# Lecture Notes: A Designed Binder for a CRM Domain

The target is a CRM domain-containing protein from Archaea.

Target sequence: MSHQNEFKKVLLSSPHATLGKKGITEEFILHVQHLLKKYKIIKIKMLKSIATKTNIRSIAEQITNSTNSILLDVRGKTIIISKKKINKGN

Starting binder sequence: EEEGEEEEEIFGVKLNAYAAKDKILFFGQNEEGSVYASIDKNASEEEIYEFAERVTKRIAEENNMKLSKKEKRRLIRVIFRMLMKIVESQ

Predicted structure:
């Protein structure tokens, strides 16, 4: 399946994970890493109590930096991220 | 892996657990919130039961669930069984 088709599927799907009230914890990061291994592209929803319009990109950067992943999309209080490919020369 | 992953749904909360390195990762989520927690995979049966009690309390509080005493006992037992299955499969 092409990356664009998989992205469109994920864009229209329910979130794979939700960032909870405690924010970005070690357990959350481990879980996101697990999901990326399983699905390659995932959607993460953020609760209103955690994310605002002003901090959503900062939270997204913290997640992608901690999981060594790529930010593909930011819409409202959701983000779509993907795993990096090895030896791709990113 | 899929073989080491436990999934349950009860009282409208989705529960997942799996082994990750030296830990068992657990999460419970509904539309209102998500709880992520972990326990050492070498934890004793007593420690796993106490963990099930703690995460049940957190799920009720952070996911805005009003559970009866009977429902809490059931949720504790479900979580305990999920974690014991993972420990026994290691």
């Amino acid at each position: 399946m092409s990356h664009q088709n998989e992205f469109k599927k994920v864009l229209l799907s329910s979130p794979h994970a939700t960032l909870g009230k405690k924010g970005i914890t070690e357990e959350f990061i481990l879980h996101v890493q697990h999901l990326l291994k399983k699905y390659k592209i995932i959607k993460i929803k953020m609760l209103k109590s955690i994310a605002t319009k002003t901090n959503i990109r900062s939270i997204a950067e913290q997640i992608t930096n901690s999981t060594n992943s790529i930010l593909l999309d930011v819409r409202g209080k959701t983000i779509i991220i993907s795993k990096k490919k090895i030896n791709k020369g990113n | 892996e899929e073989e080491g992953e436990e999934e349950e749904e009860i009282f409208g909360v989705k529960l997942n657990a799996y082994a990750a390195k030296d830990k068992i990762l657990f999460f419970g989520q509904n539309e209102e919130g998500s709880v992520y927690a972990s326990i050492d995979k070498n934890a004793s049966e007593e420690e796993i039961y106490e963990f099930a009690e703690r995460v049940t309390k957190r799920i009720a509080e952070e996911n805005n669930m009003k559970l009866s005493k009977k429902e809490k006992r059931r949720l504790i037992r479900v979580i305990f069984r999920m974690l014991m299955k993972i420990v026994e499969s290691q």

The structures and the binding changes described here were all computed by a model; none was measured in an experiment.

## The first strand, the loop and the helix

Trial 1 combined three substitutions in the binder: glutamate 5 to glutamine on strand 1, alanine 37 to tyrosine on strand 4, and glutamate 62 to aspartate on helix 1. For binding to the target, the set was predicted to be detrimental, so the starting design remained the best design so far. Glu5 had sat loosely near the target's His34 and Lys38, whereas Gln5 made no steady contact. Tyr37 only grazed the target's Lys22 and Glu27, and Asp62 shifted from Lys22 to Lys21. The binder's Glu2 also lost its salt bridge with Lys38. Weaker negative charge opposite Lys38 may have contributed, but the three changes cannot be separated.

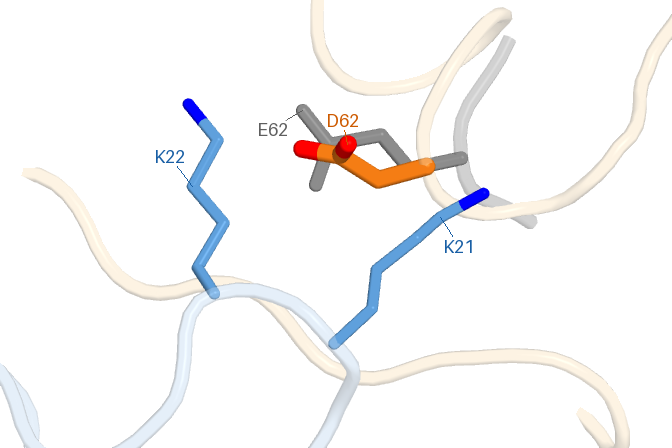
Glutamate 62 to aspartate, with the target's Lys21 and Lys22; the old side chain is gray, the new one orange and the target's residues blue. Each close-up shows one of several predicted models, with close polar atoms joined by dashes; some don't hold up in repeat predictions, and the text doesn't count them.

Trial 2 made one substitution, glutamate 32 to lysine, in a binder loop. Its predicted affinity for the target was lower than that of the best design so far, which was kept. Residue 32 touched the target's Leu47 only lightly both before and after, so its own contacts explain little. Elsewhere, the salt bridge between the binder's Glu2 and the target's Lys38 was lost, while Glu62 settled against Lys21. A plausible reason is charge: the substitution put a positive side chain on a binder facing a lysine-rich surface.

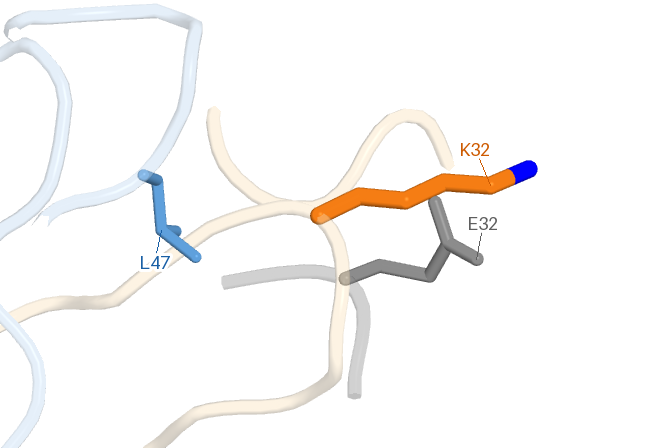
Glutamate 32 to lysine, shown with the target's Leu47.

## The central strands

Trial 3 changed tyrosine 36 to methionine, on strand 4 of the binder. Following this single substitution, predicted binding to the target was reduced, and the design was not carried forward. Tyr36 had hydrogen-bonded to the backbone of the target's Thr18 and lain against Glu27, Phe28 and His31. Met36 kept only the contact with Phe28. New contacts appeared elsewhere, including a salt bridge from the binder's Glu7 to Lys38 and a hydrogen bond from Gln29 to the Thr18 backbone, yet they did not make up the difference. Methionine has neither a hydroxyl nor an aromatic ring, which probably explains the loss.

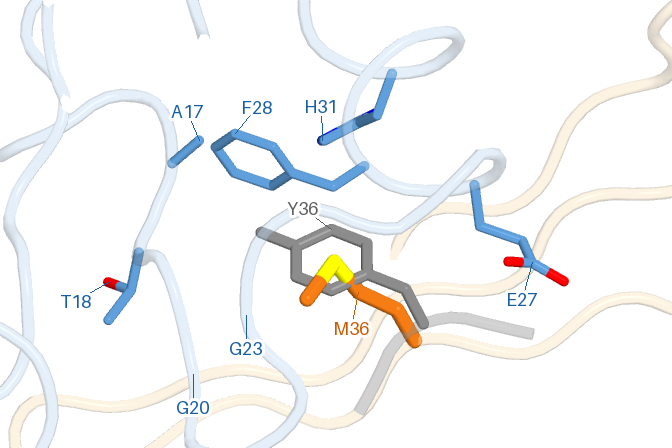
Tyrosine 36 to methionine, with the target's Ala17, Thr18, Gly20, Gly23, Glu27, Phe28 and His31.

Trial 4 joined phenylalanine 27 to serine on strand 3, glutamate 32 to aspartate in the loop, and glutamate 62 to aspartate on helix 1. Together they were predicted to favor complex formation, and this triple variant became the best design so far. Phe27 had rested on the target's His31; Ser27 met it only slightly. Asp32 stayed near Leu47 much as before, and Asp62 lay lightly against Lys21 and Lys22. The binder's Gln29 gained a hydrogen bond to the Thr18 backbone, but Glu2 lost its salt bridge with Lys38. On balance the contacts do not clearly account for the gain, and no single substitution can claim it.

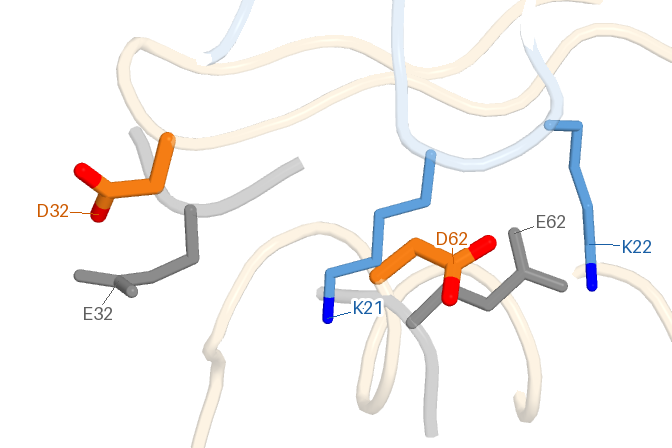
Glutamate 62 to aspartate and glutamate 32 to aspartate, with the target's Lys21 and Lys22.

Trial 5 paired asparagine 16 to phenylalanine, on strand 2, with tyrosine 36 to methionine. Taken together, the two appeared to disfavor predicted binding strongly, and the best design so far was unchanged. Asn16 had made no steady contact with the target, while Tyr36 held the Thr18 backbone and leaned on Thr18, Glu27, Phe28 and His31. For the new variant the model could not settle on a reliable placement, so its contacts cannot be interpreted. Methionine 36 had already been unfavorable alone in the earlier background; the share due to Phe16 is unknown.

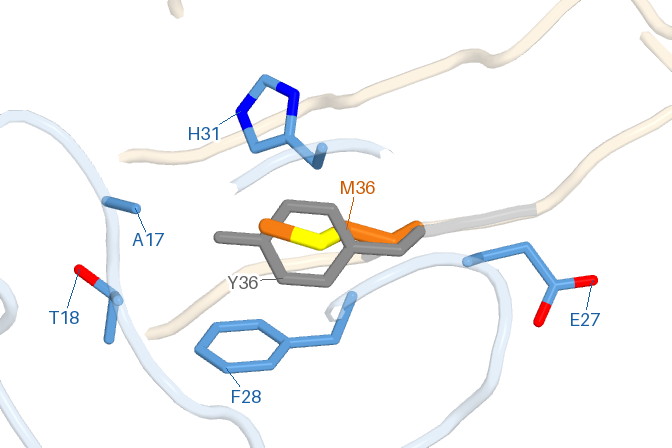
Tyrosine 36 to methionine, with the target's Ala17, Thr18, Glu27, Phe28 and His31.

Trial 6 combined glycine 33 to arginine with tyrosine 36 to phenylalanine, both on strand 4. For binding to the target, the pair was predicted to be severely detrimental, and it was set aside. Phe36 still lay against the target's Glu27, Phe28 and His31, but it lost both the hydrogen bond to the Thr18 backbone and the contact with Thr18 itself. Arg33, like Gly33, made only slight contact with Leu47. Phenylalanine is tyrosine without the hydroxyl, so the missing hydrogen bond is a likely part of the cost, although Arg33 may have added to it.

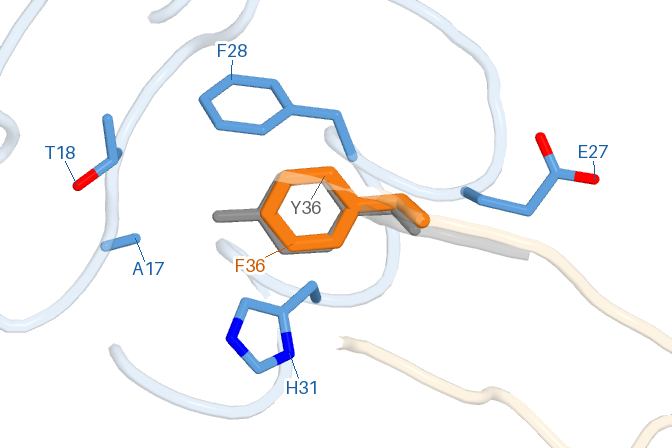
Tyrosine 36 to phenylalanine, with the target's Ala17, Thr18, Glu27, Phe28 and His31.

## The charged rim

Trial 7 brought together glutamate 5 to lysine on strand 1, glutamate 31 to aspartate in the loop, and arginine 58 to glutamine on helix 1. Predicted affinity was lower than for the best design so far, which stood. Glu5 had formed a hydrogen bond with the target's His34 and a salt bridge with Lys38; Lys5 instead placed like charge beside Lys38. The backbone hydrogen bond from residue 31 to Lys45 was lost, and Gln58 no longer met Lys22. Tyr18 and Lys23 also lost polar contacts, with His31 and Glu26 respectively. Repulsion between Lys5 and Lys38 is a reasonable partial explanation, but the trial does not isolate it.

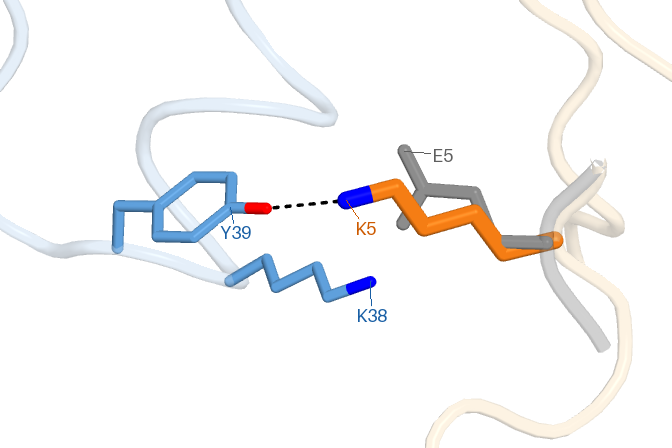
Glutamate 5 to lysine, with the target's Lys38 and Tyr39 and the old binder laid onto the new pose.

Trial 8 changed asparagine 42 to aspartate, in a loop, and aspartate 62 back to glutamate on helix 1. Following these substitutions, predicted binding was essentially unaltered, and the design was not adopted. Residue 42 made no steady contact in either form. Glu62 lay more firmly against the target's Lys22 than Asp62 had. The binder's Tyr18 exchanged its hydrogen bond with His31 for one to the Leu30 backbone, and Lys23 lost its salt bridge with Glu26. Aspartate and glutamate carry the same negative charge, which may be why either was tolerated beside the lysines.

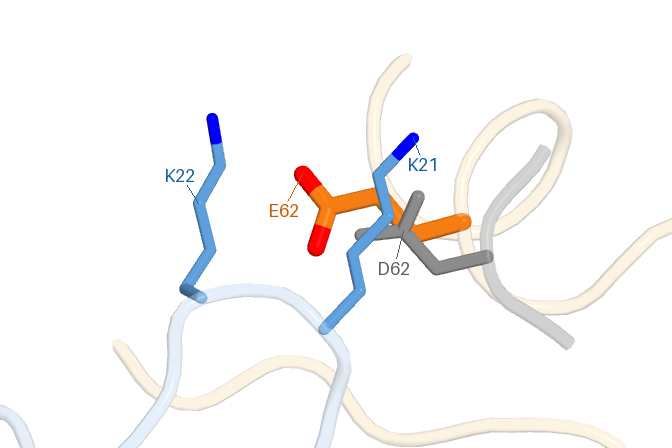
Aspartate 62 to glutamate, with the target's Lys21 and Lys22.

## Strands 3 and 4 against the target helix

Trial 9 combined glutamate 7 to tryptophan on strand 1 with serine 34 to histidine and tyrosine 36 to glutamine on strand 4. The set was predicted to disfavor complex formation strongly, leaving the best design so far in place. Before the change, Glu7 paired with the target's Lys38, Ser34 hydrogen-bonded to the backbone of Thr18 and Gly20, and Tyr36 made its usual contacts with Thr18, Glu27, Phe28 and His31. No dependable arrangement was predicted afterward, so the new contacts cannot be read. Three established contact sites were altered at once, and the blame cannot be divided among them.

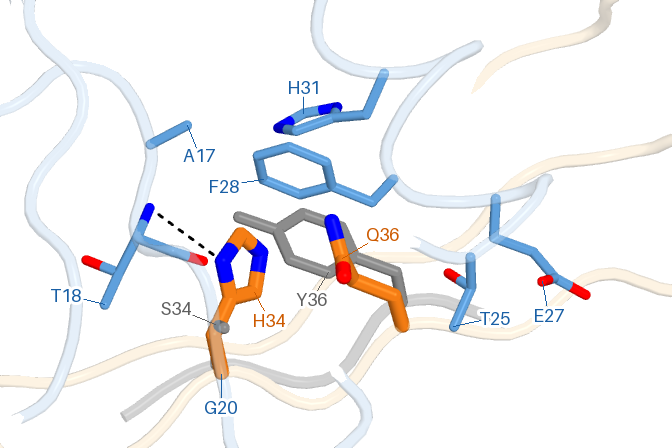
Tyrosine 36 to glutamine and serine 34 to histidine, with the target's Ala17, Thr18, Gly20, Thr25, Glu27, Phe28 and His31.

Trial 10 made one substitution, leucine 25 to isoleucine, on strand 3. Taken on its own, it appeared to favor predicted binding, and it was carried forward as the new best design so far. Both side chains rested on the target's Leu30, and the binder's Tyr18 gained contact with His31. Leucine and isoleucine are equally greasy and differ only in shape, so a slightly better fit is possible, but the contacts do not prove it.

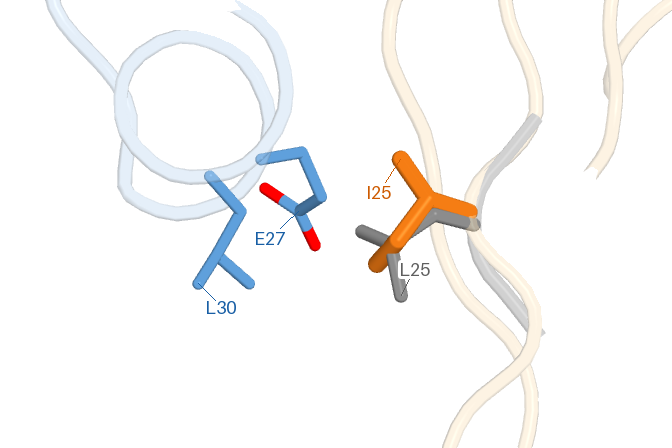
Leucine 25 to isoleucine, with the target's Glu27 and Leu30.

Trial 11 changed tyrosine 36 to histidine on strand 4. For binding to the target, this single substitution was predicted to be severely detrimental, and it was not kept. His36 still contacted the target's Glu27, Phe28 and His31, but it lost the hydrogen bond to the Thr18 backbone and its contact with Thr18. Ser27 moved onto His31, and Gln29 bonded to the His16 backbone, without rescuing the prediction. Histidine is aromatic but smaller than tyrosine and lacks its hydroxyl, which fits the loss at Thr18.

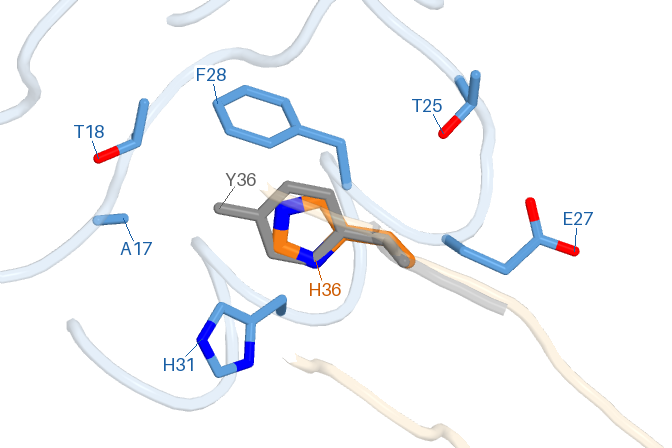
Tyrosine 36 to histidine, with the target's Ala17, Thr18, Thr25, Glu27, Phe28 and His31.

Trial 12 combined tyrosine 18 to tryptophan on strand 2, isoleucine 25 to leucine on strand 3, and arginine 58 to glutamate on helix 1. Predicted affinity was similar to that of the best design so far, which was retained. Trp18 gave up the hydrogen bond to the target's His31 but lay against Leu30 and His34. Leu25 touched Glu27 as well as Leu30. Arg58 had sat near the like-charged Lys22, while Glu58 made no steady contact. One aromatic side chain replaced another at position 18, which may have helped preserve binding, though the three effects could also have offset one another.

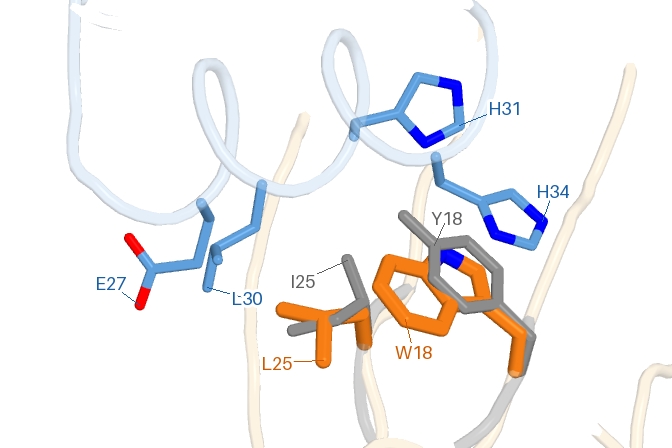
Tyrosine 18 to tryptophan and isoleucine 25 to leucine, with the target's Glu27, Leu30, His31 and His34.

Trial 13 joined isoleucine 25 to leucine, aspartate 32 to glutamate, and arginine 58 to glutamine. Following these substitutions, predicted binding was practically unaltered, and the best design so far stayed as it was. Leu25 still rested on the target's Leu30, and Glu32 remained close to Leu47. Gln58 no longer reached Lys22. The binder's Asn64 gained a hydrogen bond to Lys21, while Tyr18 lost contact with His31. Each replacement at positions 25 and 32 kept the original character, greasy or acidic, which is consistent with the small effect.

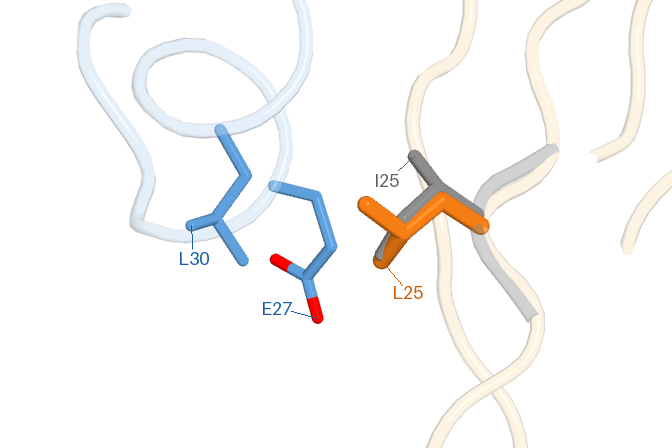
Isoleucine 25 to leucine, with the target's Glu27 and Leu30.

Trial 14 paired asparagine 16 to aspartate on strand 2 with serine 27 to proline on strand 3. The pair was predicted to disfavor complex formation strongly, and it was dropped. Asn16 and Ser27 had each met the target's His31 only lightly, and no trustworthy placement emerged for their replacements. Proline often disrupts strands because its backbone nitrogen carries no hydrogen, so Pro27 is a reasonable suspect, but Asp16 was never tested apart from it.

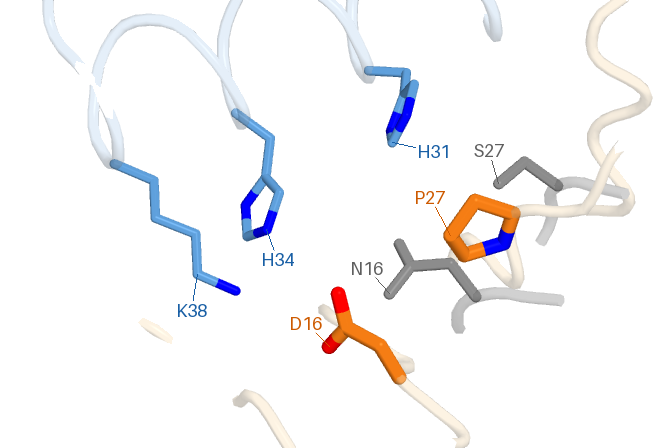
Serine 27 to proline and asparagine 16 to aspartate, with the target's His31, His34 and Lys38.

## Strand 2, strand 4 and the edge

Trial 15 combined tyrosine 18 to phenylalanine on strand 2 with serine 34 to alanine on strand 4. Taken together, they appeared to favor predicted binding, and the double variant became the best design so far. Phe18 kept its contacts with the target's His31 and His34 but lost the hydrogen bond to His31. Ala34 still lay on Thr18 without Ser34's hydrogen bonds to the backbone of Thr18 and Gly20. Glu5, Asn16 and Ile25 gained contacts with His34, His31 and Glu27. Burying fewer polar groups may have outweighed the lost hydrogen bonds, but neither substitution was isolated.

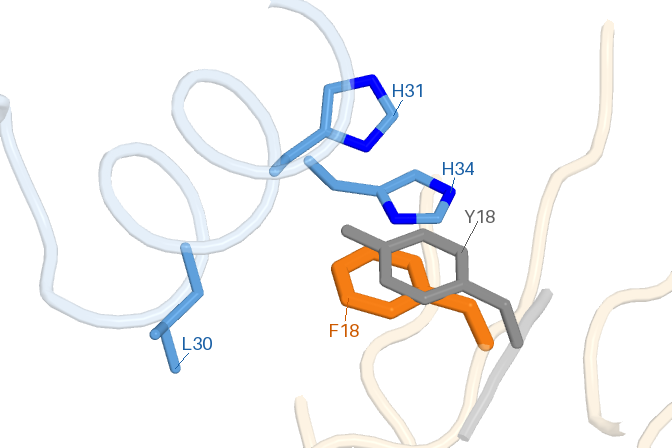
Tyrosine 18 to phenylalanine, with the target's Leu30, His31 and His34.

Trial 16 combined glutamate 7 to aspartate, alanine 34 to tyrosine, and tyrosine 36 to histidine. For binding to the target, the set was predicted to be severely detrimental, and it was not carried forward. Asp7 lost the salt bridge with the target's Lys38, perhaps because its side chain is shorter. Tyr34 reached Ala17, Thr18 and His31, and His36 bonded to His31, but the contacts of residue 36 with Thr18 disappeared. Histidine 36 had already been very unfavorable alone in an earlier background; the other two contributions remain unresolved.

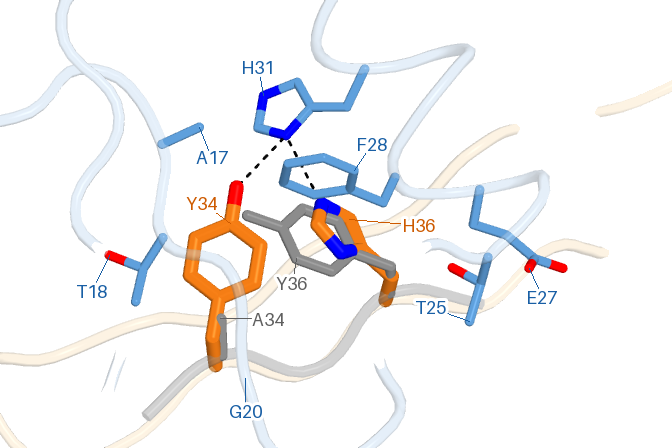
Tyrosine 36 to histidine and alanine 34 to tyrosine, with the target's Ala17, Thr18, Gly20, Thr25, Glu27, Phe28 and His31.

Trial 17 changed glutamate 2 to aspartate in the loop at the start of the binder. Predicted affinity was similar to that of the best design so far, which was left unchanged. Glu2 had only brushed the target's Lys38, and Asp2 made no steady contact. The salt bridge between the binder's Lys23 and Glu26 was also lost. With so little contact at residue 2 to begin with, a small effect is unsurprising.

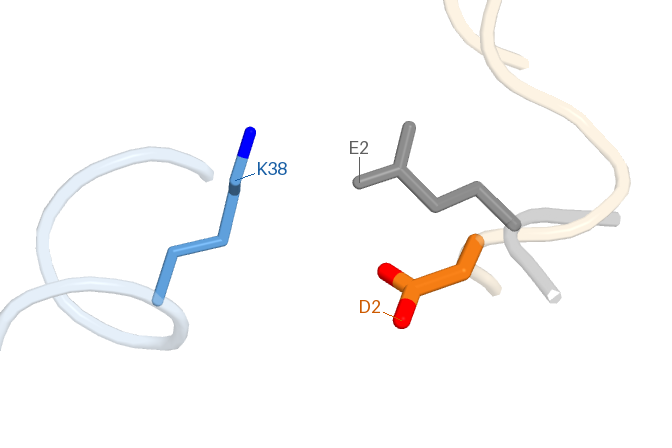
Glutamate 2 to aspartate, with the target's Lys38.

## The whole interface

The overall best was the design from trial 15, predicted to bind far better than the start. It carried six changes: Phe18, Ile25, Ser27, Asp32, Ala34 and Asp62.

Final binder sequence: EEEGEEEEEIFGVKLNAFAAKDKIIFSGQNEDGAVYASIDKNASEEEIYEFAERVTKRIAEDNNMKLSKKEKRRLIRVIFRMLMKIVESQ

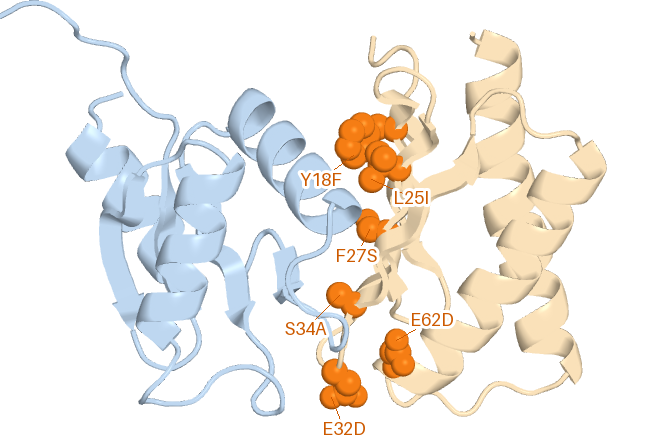
The whole final complex, with the target pale blue, the binder pale orange, and the side chains that differ from the start as orange spheres.

## What this target wants from a binder

The predictions favor tyrosine at position 36 above all. Methionine and histidine were each unfavorable alone, and phenylalanine and glutamine appeared only in strongly unfavorable combinations. The position seems to need both a ring against Glu27, Phe28 and His31 and a hydroxyl that reaches the Thr18 backbone.

Around it, position 18 calls for an aromatic side chain against His31 and His34, and position 25 for a greasy one against Leu30. Isoleucine helped there alone, though returning to leucine within combinations cost little. Small residues suited position 34, beside Thr18; histidine and tyrosine appeared there only alongside changes to Tyr36, so their own cost is uncertain. Serine at 27 belonged to a favorable set, while proline belonged to a very unfavorable one.

At the rim, the predictions favor acidic residues at positions 5 and 7, facing Lys38, although every test of them was part of a combination. Acidic residues also suited positions 32 and 62, and lysine at 32 was unfavorable alone. Position 2 tolerated a shorter acid. The main things to avoid are added positive charge facing the target's lysines and any replacement of Tyr36 that gives up its hold on Thr18.